Side-chain changes in a nanobody against a DUF6471 domain-containing protein

The starting design was a 121-residue nanobody (VHH), modelled against a helical surface of its target, a DUF6471 domain-containing protein from Pseudomonadota. Every structure and effect described here came from a computer prediction, and nothing was measured in the lab.

Target sequence: MITQPDWTERASRYLKAELKRQGVTYDDLAARLNAIGFQETKASISNKISRGAFTAAFFLAALHVAGAQVVRIDDA

Starting nanobody: QVQLVESGGGLVQAGGSLRLSCAASGFTYEVVGMWWYRQAPGKEREWVAAIRTRDSTTWYADSVKGRFTISRDNAKNTVYLQMNSLKPEDTAVYYCNVMERLPYGRYKDYWGQGTQVTVSA

In silico complex, binder last:
Amino acid sequence: MITQPDWTERASRYLKAELKRQGVTYDDLAARLNAIGFQETKASISNKISRGAFTAAFFLAALHVAGAQVVRIDDA
Amino acid sequence: QVQLVESGGGLVQAGGSLRLSCAASGFTYEVVGMWWYRQAPGKEREWVAAIRTRDSTTWYADSVKGRFTISRDNAKNTVYLQMNSLKPEDTAVYYCNVMERLPYGRYKDYWGQGTQVTVSA
């Protein structure tokens, strides 16, 4: 049985892997998100990603400003 | 058509200063932010500084805080990077990057071709 903690870890791994693939660091991501209306720091990004409990809005925006086009659920 | 042209790179001794410029033109929609990145040979691209256009709020990588200043000319979509107290580890090709807000909640990045900065010991 997969529980909510397992899904938060999958979300964390997915976002980390995609940011690495795109070459976007956490401080870079913070600056990009802040340009479109977020209030993030390197520390707040790191905390959100490590916990994996970020909002869907944060997840989609982060992927978008990092250059991701598609989210594949099977790869998560 | 969007064009970004960096200039102001060159060779400078450690402790010296350079001022980079990036002239950006051809946007249809609002530019929301402007960035500088750098890439040294054999290394991954590294973010350096950012400026948000609506209020000129700035952010810096830790490695350049207190030495580099990003600024812009509101009248001419031009972004600058003032680099002071340069170190050999600042040697890299410097790229400007600009984000345009497109319709329907989309954003698009544009990249310049880069300008070489070389800091000799």

Residues are numbered sequentially along each chain, without an antibody numbering scheme. The nanobody lay across the target's helical stretch from Asp27 to Ile36. Its framework residue Trp47 rested on target Asp27 and Asp28, while its Tyr37 hydrogen-bonded to target Asp28 and Arg32. Trp35 of CDR1 covered target Arg32 and Ala35. In CDR2, Trp59 leaned on target Asn34, and Arg52 hydrogen-bonded to that residue's backbone.

CDR3 engaged target Arg32 through a hydrogen bond from Asn97 and a salt bridge from Asp109. In the same loop, Met99 touched target Arg32 and Val65, and Tyr107 lay against target Ile36 and His64, with a hydrogen bond from its backbone to His64. Each candidate was compared with the parent sequence, meaning the best design at that point.

1. Aspartate in place of the nanobody's Tyr107, in CDR3, was expected to reduce affinity sharply. The tyrosine had covered target Ile36 and His64, whereas the candidate could not be placed reliably on the target. There were no new contacts to inspect, but a short, charged side chain was probably a poor substitute for a ring beside a hydrophobic isoleucine.

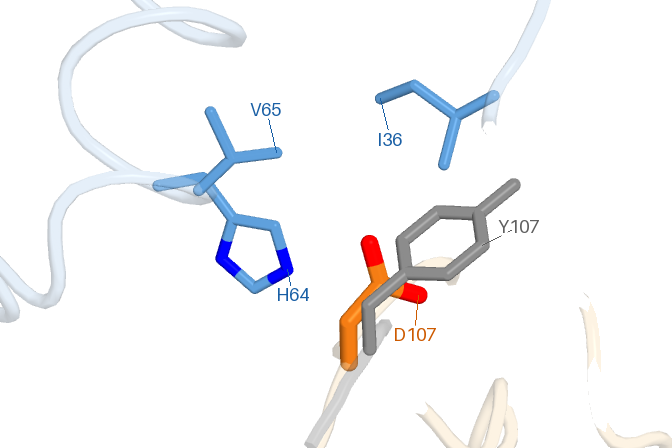
Aspartate (orange) in place of nanobody Tyr107 (gray), with target Ile36, His64 and Val65 in blue. Throughout, dashed lines are the polar contacts of just the one model drawn; only those that persist from model to model count as bonds in the text.

2. With glutamine in place of Tyr107, a large reduction in affinity was expected. Glutamine still touched target Ile36 and His64, kept the backbone hydrogen bond and added another to His64. Elsewhere, nanobody Asp62 came close to the similarly charged target Asp27. That repulsion may have contributed, and the extra hydrogen bond apparently could not make up for the fit of the tyrosine ring.

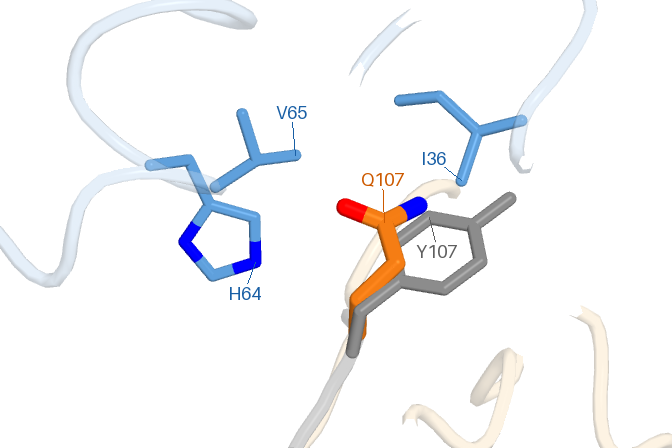
Glutamine in place of nanobody Tyr107, with target Ile36, His64 and Val65.

3. Threonine in place of Arg106, in CDR3, was expected to leave affinity about the same. Both side chains only grazed target His64, which suggested that the arginine's length and charge contributed little. The parent sequence stayed as it was.

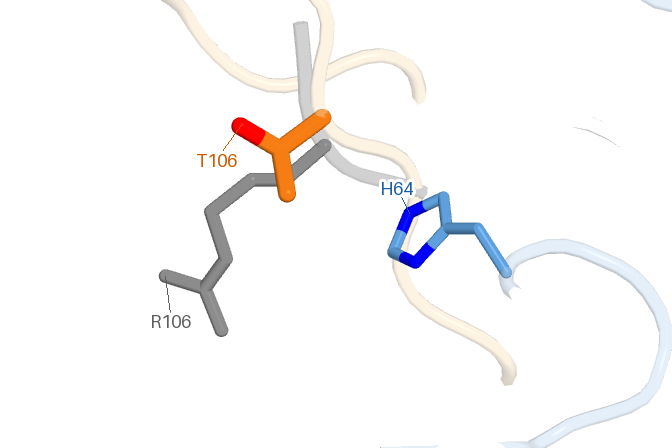
Threonine in place of nanobody Arg106, with target His64.

4. This candidate combined isoleucine in place of Ala50, in CDR2, with methionine in place of Tyr107, and was expected to reduce affinity greatly. The alanine had scarcely reached target Ala31, while the tyrosine had lain against target Ile36 and His64. No dependable binding arrangement emerged for the pair. Losing the tyrosine was a plausible cause, given the earlier changes there, but neither substitution was tested alone.

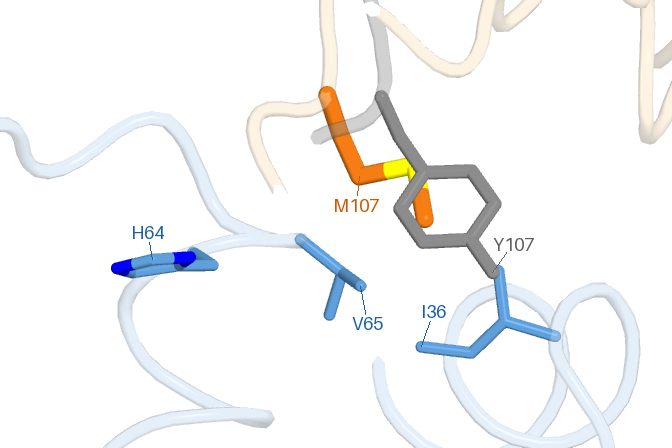
Methionine in place of nanobody Tyr107, with target Ile36, His64 and Val65.

5. Methionine in place of Val32, in CDR1, made no appreciable difference to expected affinity. Valine had brushed target Ala35 and Ile36, and methionine settled more firmly against Ala35 alone. The closer contact brought no evident benefit, so valine stayed.

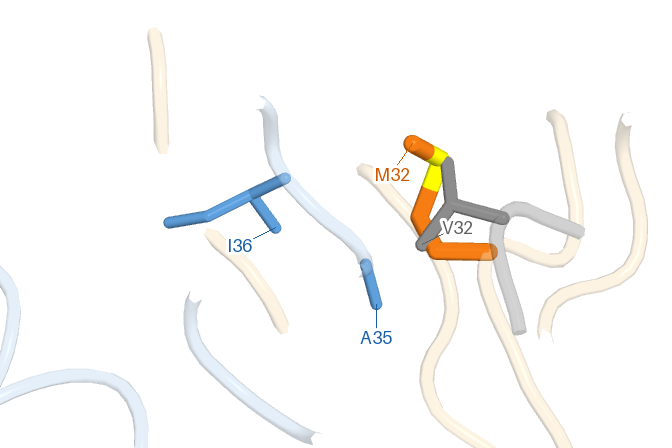
Methionine in place of nanobody Val32, with target Ala35 and Ile36.

6. Methionine in place of Ala50 was expected to enhance affinity. Where the small CDR2 alanine had hardly met target Ala31, methionine lay against both Ala31 and Ala35, about a helical turn apart. Alanines leave room on a helix surface, and a long, flexible, nonpolar side chain probably filled it. Although nanobody Met99 lost its contact with target Arg32, this candidate became the parent sequence.

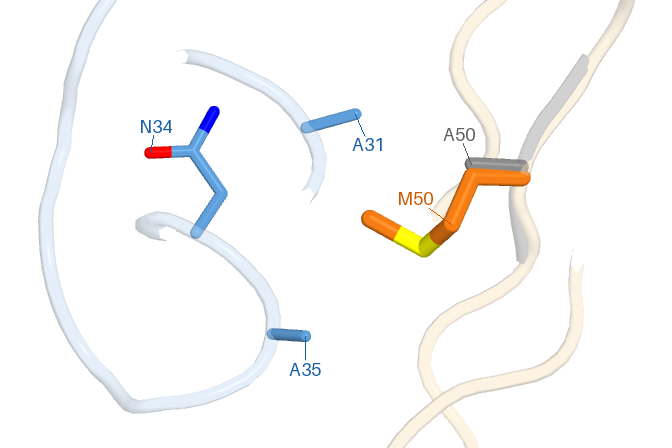
Methionine in place of nanobody Ala50, with target Ala31, Asn34 and Ala35.

7. Tryptophan in place of Gly33, in CDR1, together with serine in place of Arg106, was expected to reduce affinity severely. The glycine had made no consistent target contact, the arginine had only skimmed target His64, and the candidate had no trustworthy position on the target. Since position 106 had tolerated threonine, crowding by the bulky tryptophan seemed the likelier explanation, though the paired changes left that unproven.

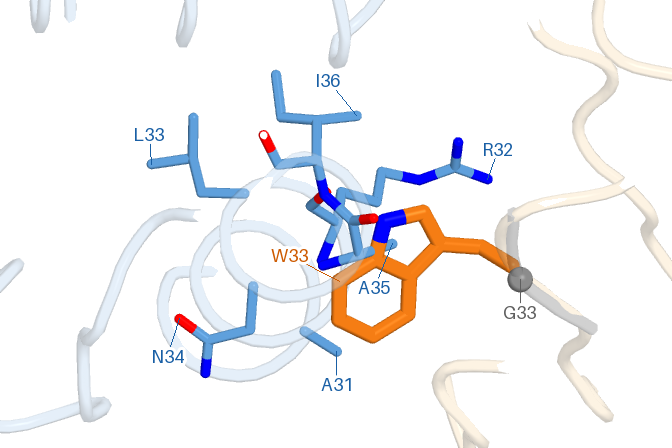
Tryptophan in place of nanobody Gly33, laid onto the parent sequence's pose, with target residues Ala31 through Ile36.

8. With alanine in place of Gly105, in CDR3, affinity was expected to stay essentially level. Either residue made only glancing contact with target His64, so the added methyl group seemed to have little to gain or disturb. Glycine was retained.

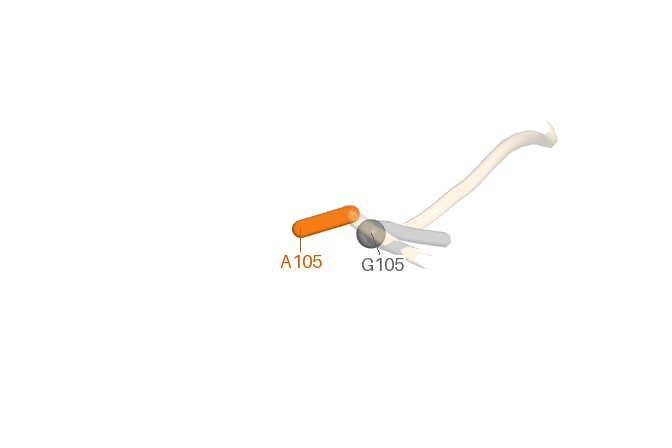
Alanine in place of nanobody Gly105, with no target residue close enough to be drawn.

9. Threonine in place of Tyr107 was expected to reduce affinity. It preserved the backbone hydrogen bond to target His64 and added another to that residue, but no longer lay snugly against Ile36 and His64. Elsewhere, nanobody Trp35 gained a hydrogen bond to target Asp28, Met99 regained target Arg32, and Trp47 lost contact with target Ala31. As with glutamine, added polar bonds did not appear to compensate for the missing ring.

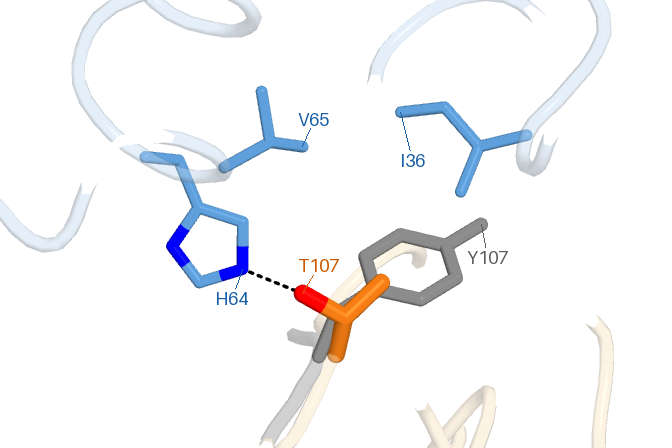
Threonine in place of nanobody Tyr107, with target Ile36, His64 and Val65.

10. Serine in place of Arg54, in CDR2, came with glutamine in place of Asp109, in CDR3, and the pair was expected to enhance affinity. Position 54 had no lasting target contact before or after. At 109, the salt bridge to target Arg32 gave way to a glutamine that rested against the arginine and hydrogen-bonded to the backbone of target Val65. Nanobody Asn97 also lost its hydrogen bond to Arg32, and nanobody Arg45 came near that positive charge, so the contacts did not clearly explain the gain. Neither change could take sole credit, and both were carried forward.

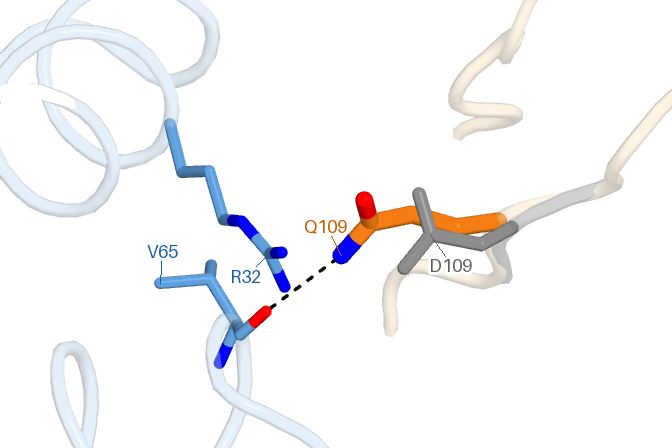
Glutamine in place of nanobody Asp109, with target Arg32 and Val65.

11. For asparagine in place of Gly105 plus tryptophan in place of Gln109, the expectation was reduced affinity. Position 105 remained at the fringe of target His64. The tryptophan touched target Arg32 and Val65 but lacked glutamine's hydrogen bond to the Val65 backbone. Nanobody Met99 also lost its contact with Val65, although nanobody Arg45 was no longer close to Arg32. Excess bulk at 109 was a reasonable suspect, but it was not tested separately.

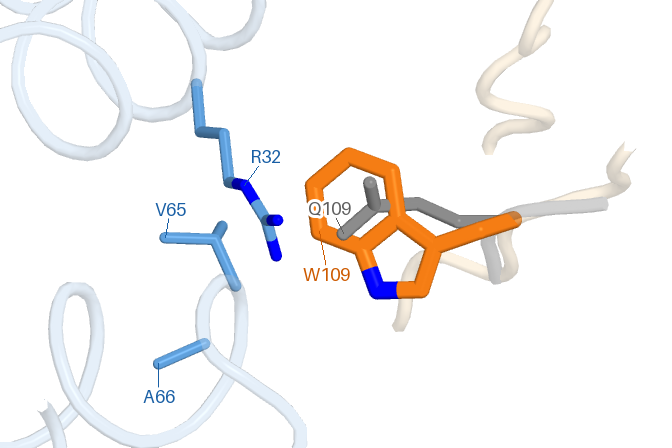
Tryptophan in place of nanobody Gln109, with target Arg32, Val65 and Ala66.

12. Asparagine in place of Trp59, in CDR2, was expected to reduce affinity by a wide margin. The broad indole ring had covered target Asn34, whereas asparagine made only faint contact with target Ala31. Nanobody Asn97 and Gln109 gained hydrogen bonds to target Arg32, and the close approach of nanobody Arg45 to it disappeared, yet none of this rescued the candidate. The surface supplied by the tryptophan probably mattered more.

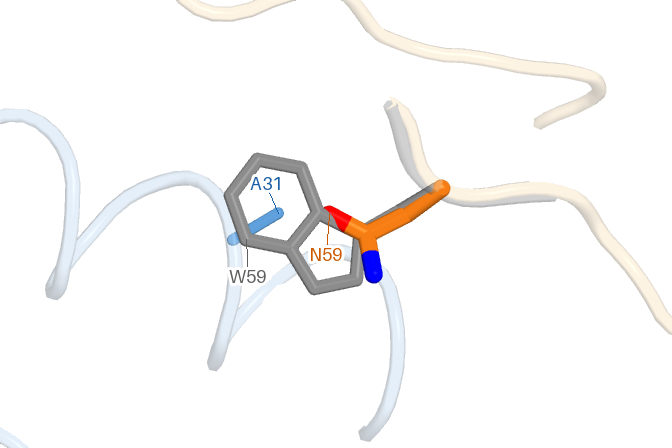
Asparagine in place of nanobody Trp59, with the parent nanobody laid onto the new pose and target Ala31 drawn.

13. Alanine in place of Gly105, now tried in the updated parent sequence, was expected to have little effect on affinity. Contact with target His64 was again marginal for both residues, consistent with a position at the edge of the interface. The change was not kept.

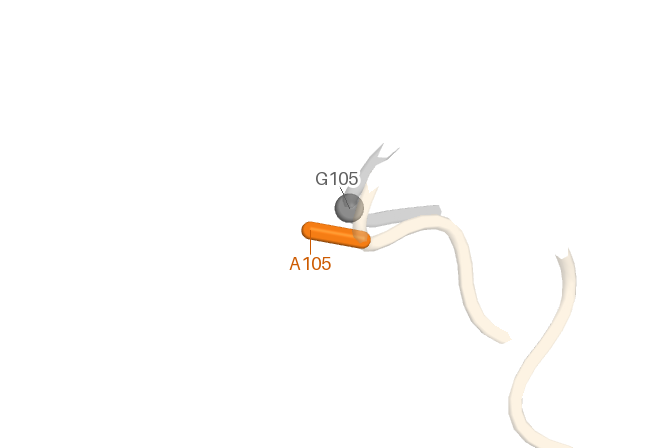
Alanine in place of nanobody Gly105, with no target residue near enough to appear.

14. With phenylalanine in place of Trp35, in CDR1, enhanced affinity was expected. The smaller ring kept the contacts with target Arg32 and Ala35 and also reached Ala31. Nanobody Met50 gained contact with target Asn34, while nanobody Gln109 switched its hydrogen bond from the target's Val65 backbone to Arg32. A compact, wholly nonpolar ring may have let the helix seat more closely. This candidate became the parent sequence.

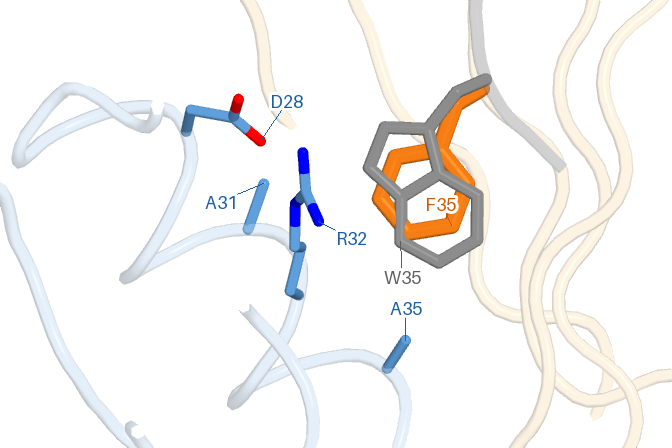
Phenylalanine in place of nanobody Trp35, with target Asp28, Ala31, Arg32 and Ala35.

15. Tryptophan in place of Tyr107 was expected to reduce affinity. It lay against target Ile36 and His64 and kept the backbone hydrogen bond, just as tyrosine had, so the contacts did not explain the loss. Taken with the other substitutions here, the result suggested a preference for tyrosine's particular size and shape.

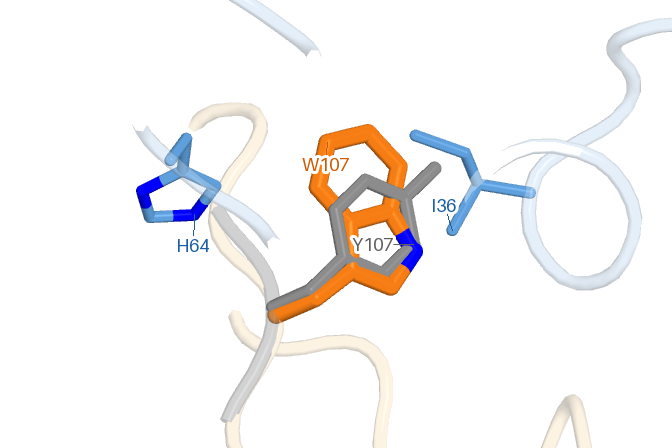
Tryptophan in place of nanobody Tyr107, with target Ile36 and His64.

16. Putting tyrosine in place of Phe35 was expected to reduce affinity. Tyrosine still touched target Ala31 and Arg32 and added a hydrogen bond to the Ala31 backbone, but it lost contact with target Ala35. Accommodating the hydroxyl may have shifted the ring or cost more in lost hydration than the bond repaid. Phenylalanine was retained.

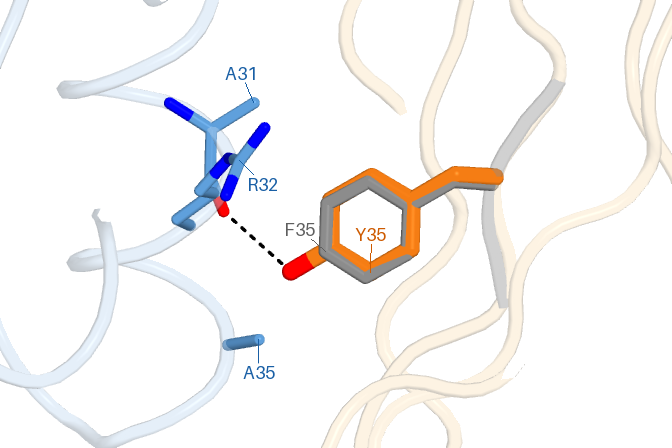
Tyrosine in place of nanobody Phe35, with target Ala31, Arg32 and Ala35.

The best design overall was candidate 14, which carried phenylalanine in place of Trp35, methionine in place of Ala50, serine in place of Arg54 and glutamine in place of Asp109. Together these changes were expected to enhance affinity greatly over the starting design, and the interface was predicted with confidence.

Final nanobody: QVQLVESGGGLVQAGGSLRLSCAASGFTYEVVGMFWYRQAPGKEREWVAMIRTSDSTTWYADSVKGRFTISRDNAKNTVYLQMNSLKPEDTAVYYCNVMERLPYGRYKQYWGQGTQVTVSA

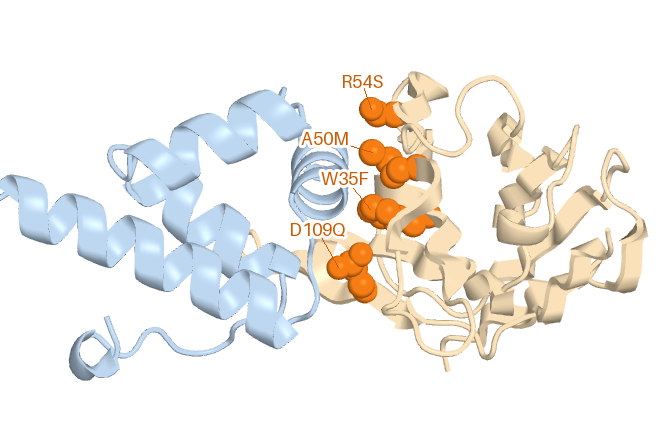
The whole final complex, with the target in pale blue, the nanobody in pale orange and the side chains that differ from the start as orange spheres.

For this target, the predictions favored well-fitted nonpolar side chains over its Ala31 and Ala35, namely a compact phenylalanine at nanobody position 35 and a long methionine at 50. They also favored keeping nanobody Trp59 against target Asn34 and nanobody Tyr107 against target Ile36 and His64. Beside target Arg32, a salt bridge appeared dispensable and a neutral glutamine at nanobody position 109 served, although that gain was seen only alongside Ser54. Nanobody Tyr37, Trp47, Arg52 and Met99 also contributed contacts but were never varied.

Changes at nanobody positions 32, 105 and 106 mattered little when tested alone. The predictions went against every replacement tried for Tyr107, a small polar residue at 59 and a ring hydroxyl at 35, and less certainly against tryptophan at 33 or 109. They repeatedly favored keeping a well-fitting ring over exchanging it for extra hydrogen bonds.